# Mutational analysis of a nanobody designed against ribonuclease VapC

Target, ribonuclease VapC from Alphaproteobacteria: MSDPLLLDTCAVIWIANDEAISKESREAIAAALTADDPVYVSPISAWEVGLLAARRRISLRMSPEKWFDRLLGAPGLRLAEMSPNVLIASSFLPGETPADPADRIILATARELDLRIVTRDRRLLAYADSGYCRALAC

Starting nanobody, numbered sequentially along the chain: EVQLVESGGGLVQPGRSLTLSCAASGFDSDVNPDGWYRQAPGKQRELVAAIWHTLPVYADSVKGRFTISRDNAKNSIYLQMNSLRPEDTALYYCAAKSARSGEYYWGQGTQVTVSS

All structures and binding effects were predicted by computation, and none was measured experimentally.

## Mutant 1

The starting nanobody, the first baseline, received two mutations: aspartate 34 to threonine and leucine 55 to isoleucine. Asp34 (CDR1) had formed a salt bridge with target Arg70 and touched Pro75, while Leu55 (CDR2) had rested against target Ile15. The pair was predicted to impair binding severely. No reliable binding mode emerged, and the two effects could not be separated.

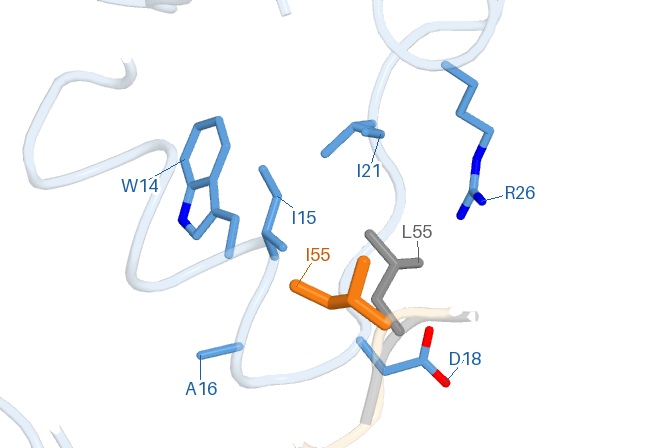
Leucine 55 (gray) to isoleucine (orange), overlaid on the baseline pose, with target residues including Ile15 and Asp18 in blue. These views use one predicted model apiece and draw its polar contacts as dashes; only those that persist from model to model count as bonds in the text.

## Mutant 2

Mutation of threonine 54 to tyrosine replaced a CDR2 residue hydrogen-bonded to the target backbone at Ala16 and Asp18. The mutant was a poorer predicted binder and could not be placed with confidence. The long aromatic side chain probably could not reproduce threonine's close approach to the backbone.

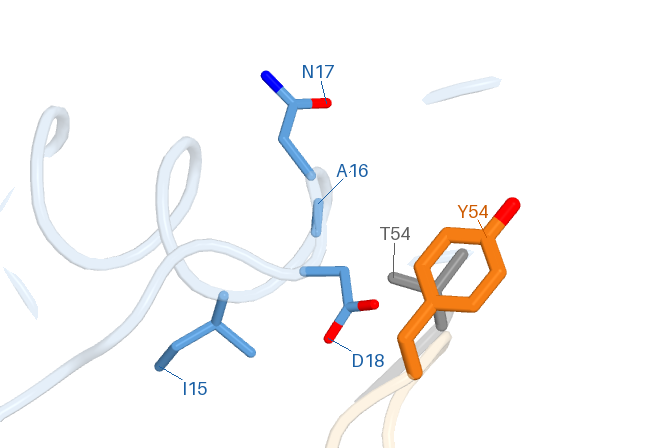
Threonine 54 to tyrosine, beside target Ala16, Asn17 and Asp18.

## Mutant 3

In CDR3, mutation of tyrosine 104 to glycine removed a ring that lay against target Pro75. This was predicted to impair binding greatly, and the complex became uncertain. Aromatic rings stack well on proline, whereas glycine offers no side chain and may also have loosened the loop.

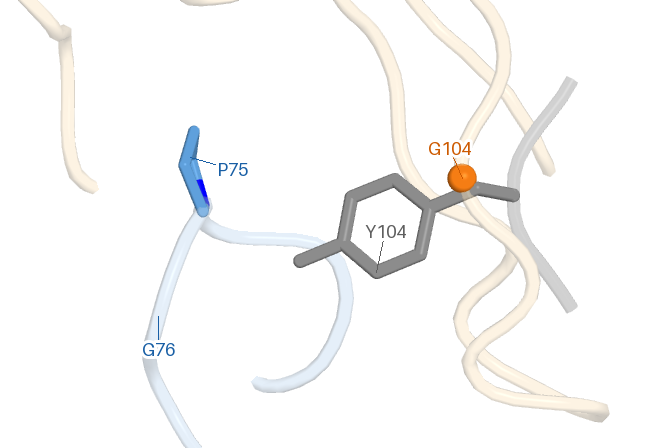
Tyrosine 104 to glycine, with target Pro75 and Gly76.

## Mutant 4

This mutant combined asparagine 32 to tyrosine with lysine 97 to isoleucine. Asn32 (CDR1) had touched target Arg70, and Lys97 (CDR3) had lain over target Gly73, hydrogen-bonding to the backbone of Leu72 and Leu77. It was a far poorer predicted binder, with no dependable pose. Isoleucine's inability to donate side-chain hydrogen bonds was a plausible cause, although Tyr32 may have contributed.

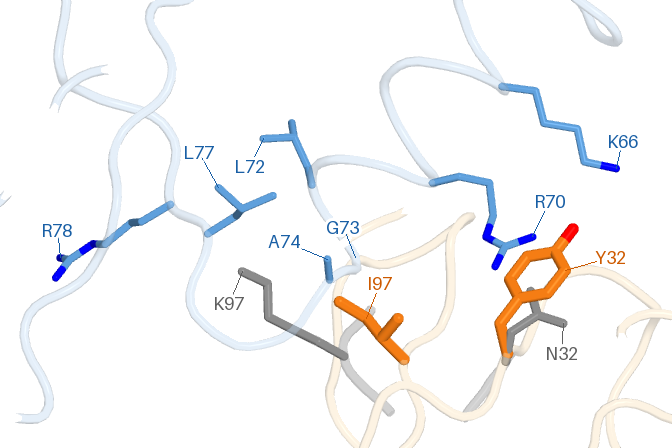
Lysine 97 to isoleucine and asparagine 32 to tyrosine, overlaid on the baseline pose near target Arg70, Leu72 and Leu77.

## Mutant 5

Mutations of threonine 54 to lysine and lysine 97 to valine altered two residues bonded to the target backbone, at Ala16 and Asp18 and at Leu72 and Leu77, respectively. Together they were predicted to impair binding strongly. No convincing complex was obtained, perhaps because two polar anchors were disturbed at once. The starting nanobody remained the baseline.

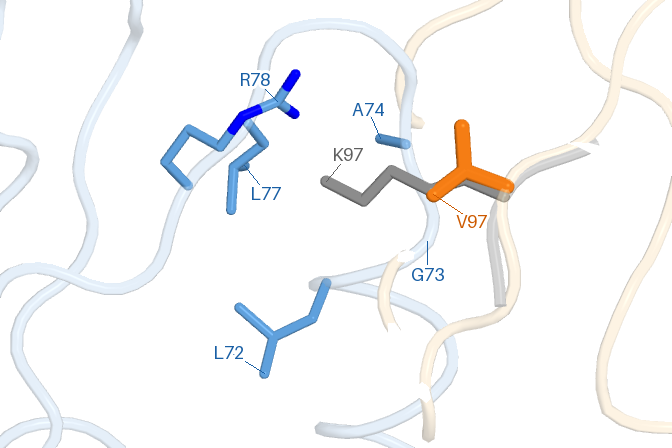
Lysine 97 to valine, with target Leu72, Gly73 and Leu77.

## Mutant 6

Aspartate 30 to histidine was paired with leucine 55 to arginine. Asp30 (CDR1) had made no consistent target contact, and Leu55 had touched target Ile15. The mutant was a better predicted binder and became the baseline.

His30 hydrogen-bonded to target Asp69. Arg55 kept the Ile15 contact, formed a salt bridge with target Asp18 and bonded to the Glu19 backbone. Both mutations plausibly suited these acidic patches, though neither was tested alone. The gain came although binder Asn32 lost its packing and Asp34 its salt bridge with target Arg70, and binder Thr54 lost its bond to Asp18.

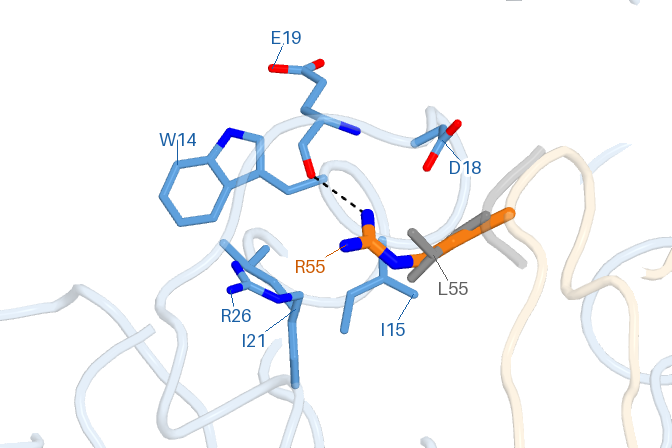
Leucine 55 to arginine, with target Ile15, Asp18 and Glu19.

## Mutant 7

The single mutation of lysine 97 to leucine replaced a residue that now bonded to the target backbone at Leu72, Ala74 and Leu77. The result was a much poorer predicted binder, lacking a well-defined pose. As with the isoleucine and valine mutants, the likely explanation was that a hydrocarbon could not replace an ammonium group among backbone carbonyls.

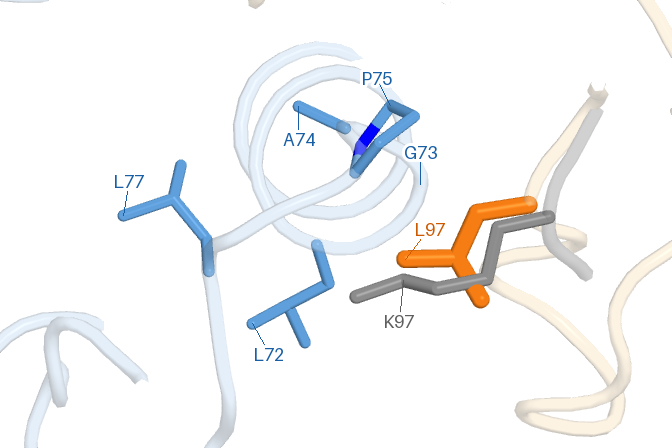
Lysine 97 to leucine, overlaid on the baseline pose near target Leu72, Ala74 and Leu77.

## Mutant 8

Mutation of alanine 50 to methionine enlarged a CDR2 residue that sat against target Pro75. It was predicted to impair binding severely. Met50 kept that contact and reached target Leu33, but the nanobody shifted. Although some new contacts formed, binder His53 lost its packing and hydrogen bond with target Trp67, suggesting that the added bulk displaced CDR2.

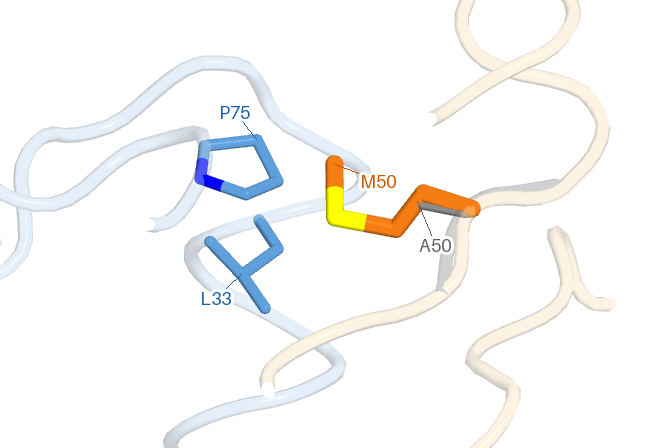
Alanine 50 to methionine near target Leu33 and Pro75, with the baseline nanobody overlaid on the new pose.

## Mutant 9

Mutation of asparagine 32 to phenylalanine replaced a residue that by now only grazed target Arg70. It was predicted to improve binding and was carried forward. Phe32 lay against target Asp69 and Arg70, and binder Asp34 regained its salt bridge to that arginine. The flat ring may have steadied the arginine in a position suited to pairing.

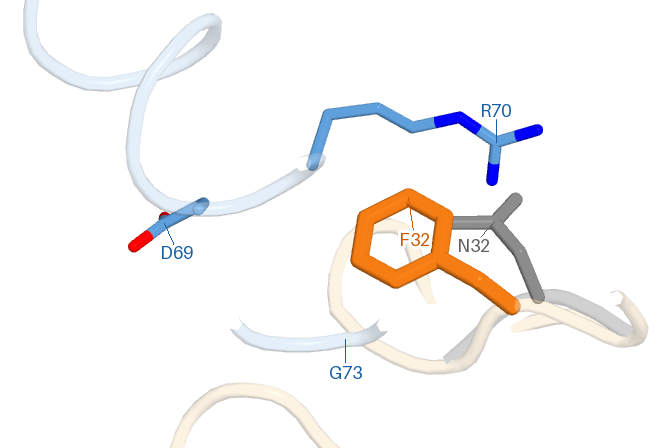
Asparagine 32 to phenylalanine, with target Asp69, Arg70 and Gly73.

## Mutant 10

Phenylalanine 32 to leucine was combined with threonine 54 to isoleucine. Phe32 had covered target Asp69 and Arg70, and Thr54 had bonded to the target Ala16 backbone through both its main chain and its side chain. This was a far poorer predicted binder whose placement was unresolved. Loss of the ring, the hydroxyl or both could have been responsible.

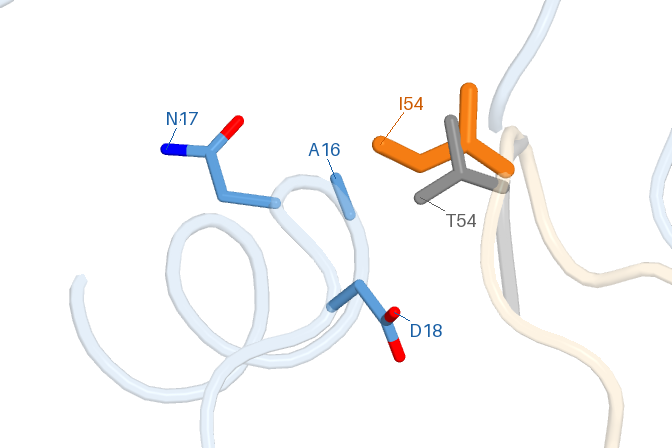
Threonine 54 to isoleucine, with target Ala16, Asn17 and Asp18.

## Mutant 11

Mutation of valine 57 to isoleucine lengthened a CDR2 side chain in contact with target Leu33. Predicted binding was essentially unchanged, and the baseline kept valine. Ile57 also reached target Ile29, and binder Tyr104 gained a bond to the target Gly76 backbone. The contacts did not explain why these additions brought no benefit.

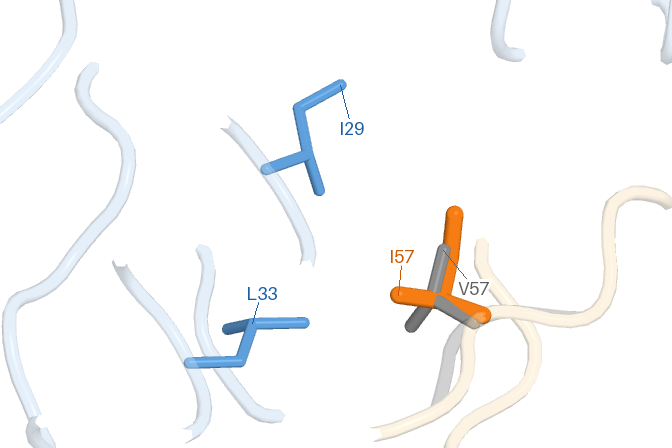
Valine 57 to isoleucine, with target Ile29 and Leu33.

## Mutant 12

The mutations were histidine 30 to lysine and alanine 99 to lysine. His30 had bonded to target Asp69, and Ala99 (CDR3) had nestled against target Asp69 and Leu72. The pair was predicted to impair binding greatly, leaving no trustworthy pose. Extra positive charge near Asp69 was apparently not sufficient. Crowding at position 99 or loss of the histidine bond may have outweighed it.

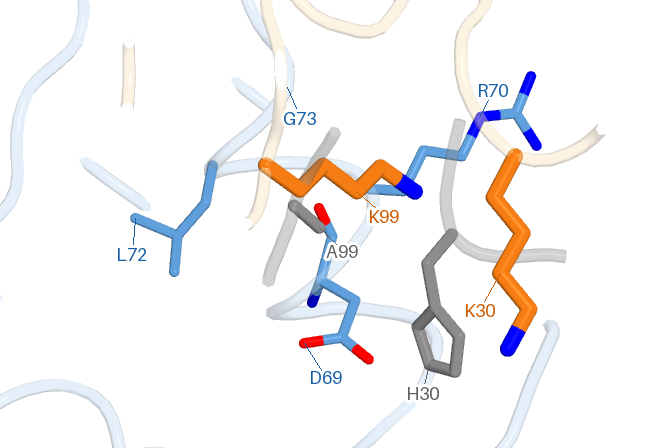
Alanine 99 to lysine and histidine 30 to lysine, with target Asp69, Arg70 and Leu72.

## Mutant 13

Tryptophan 52 to isoleucine accompanied glycine 102 to glutamine. Trp52 (CDR2) had spanned a hydrophobic target patch including Ile15, Ile29, Leu33, Val39, Ala74 and Leu77, and had bonded to the Pro75 backbone. Gly102 (CDR3) had lacked a stable contact. The mutant was a better predicted binder and became the baseline.

Ile52 touched only target Ala74 and Leu77, and binder Asp60 lost its target contacts. However, binder Gln102 and Tyr104 bonded to the target backbone at Leu72 and Gly76, respectively, and binder Val57 reached target Ala30. The new bonds, an easier fit of the smaller residue or both may have produced the gain.

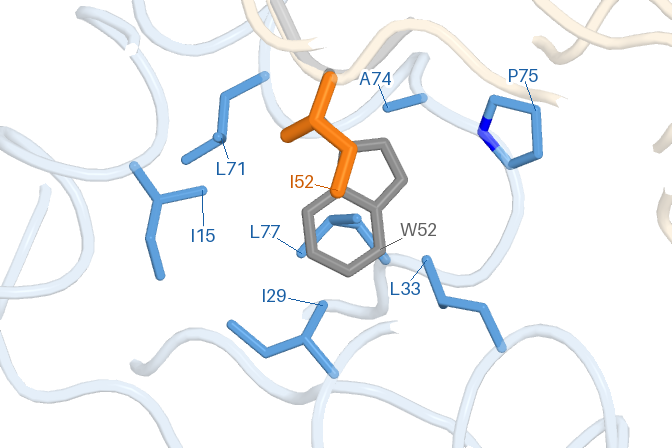
Tryptophan 52 to isoleucine, with target residues including Ile15, Leu33, Ala74 and Leu77.

## Mutant 14

Aspartate 34 to leucine was introduced with isoleucine 52 to leucine. Asp34 had paired with target Arg70, and Ile52 had touched target Ala74 and Leu77. These mutations were predicted to impair binding strongly. Leu34 met target Gly73 and Ala74, and Leu52 met target Ile15, Leu33 and Leu77. This packing apparently could not offset losing the salt bridge, the main-chain bond from binder Thr54 to target Ala16 and the bond from binder Gln102 to target Leu72.

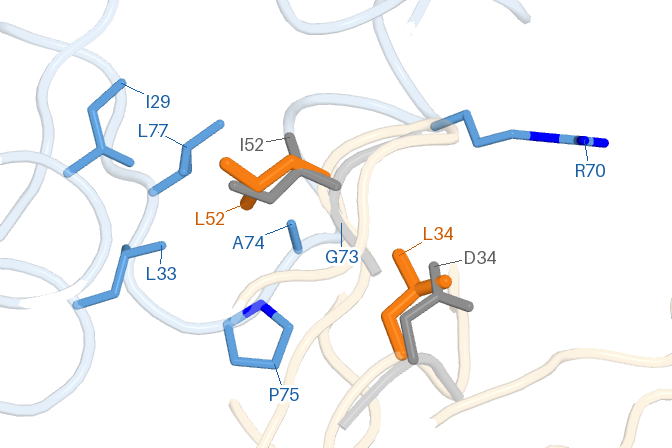
Isoleucine 52 to leucine and aspartate 34 to leucine, with target Leu33, Arg70, Ala74 and Leu77.

## Mutant 15

Histidine 53 to valine and arginine 55 to lysine both lay in CDR2. His53 had contacted target Ala16, Trp67, Arg70 and Leu71, hydrogen-bonding to Trp67. Arg55 had paired with target Asp18, touched Ile15 and Ile21, and bonded to the backbone of Trp14, Ile15 and Glu19. The mutant was a much poorer predicted binder.

Val53 retained most of the packing and Lys55 kept the salt bridge, but the bonds to Trp67 and the target backbone disappeared. Packing and charge alone thus seemed insufficient, although the two mutations were not separated.

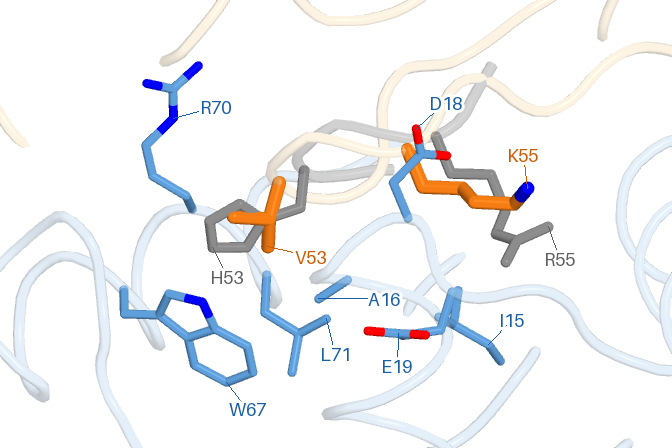
Arginine 55 to lysine and histidine 53 to valine, with target Ile15, Asp18, Trp67 and Arg70.

## Final design and target preferences

Mutant 13 was the best design overall and a far better predicted binder than the starting nanobody. It carried aspartate 30 to histidine, asparagine 32 to phenylalanine, tryptophan 52 to isoleucine, leucine 55 to arginine and glycine 102 to glutamine.

Final sequence: EVQLVESGGGLVQPGRSLTLSCAASGFDSHVFPDGWYRQAPGKQRELVAAIIHTRPVYADSVKGRFTISRDNAKNSIYLQMNSLRPEDTALYYCAAKSARSQEYYWGQGTQVTVSS

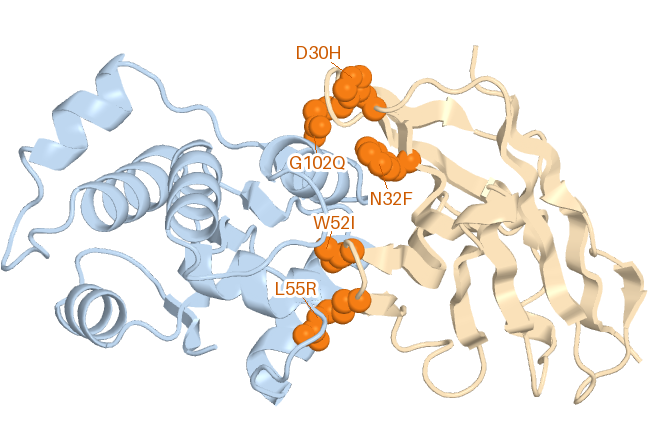
The final complex, with the target in pale blue, the nanobody in pale orange and the mutated side chains as orange spheres.

The predictions favored hydrogen-bond donors facing the target's exposed backbone, most clearly binder Lys97 and Thr54, with support from paired mutations for His53, Arg55 and Gln102. They also favored aromatic rings at binder positions 32 and 104, against target Arg70 and Pro75, respectively. Charged target residues were met by complementary partners: Asp18 by binder Arg55, Asp69 by binder His30 and Arg70 by binder Asp34.

On the hydrophobic patch, modest side chains sufficed in the models: alanine at binder position 50, isoleucine at 52 (tested with Gln102), and valine or isoleucine at 57. The predictions disfavored extra bulk at 50, removal of the ring at 104, lysines at 30 and 99 together, and hydrophobic replacements for the polar anchors.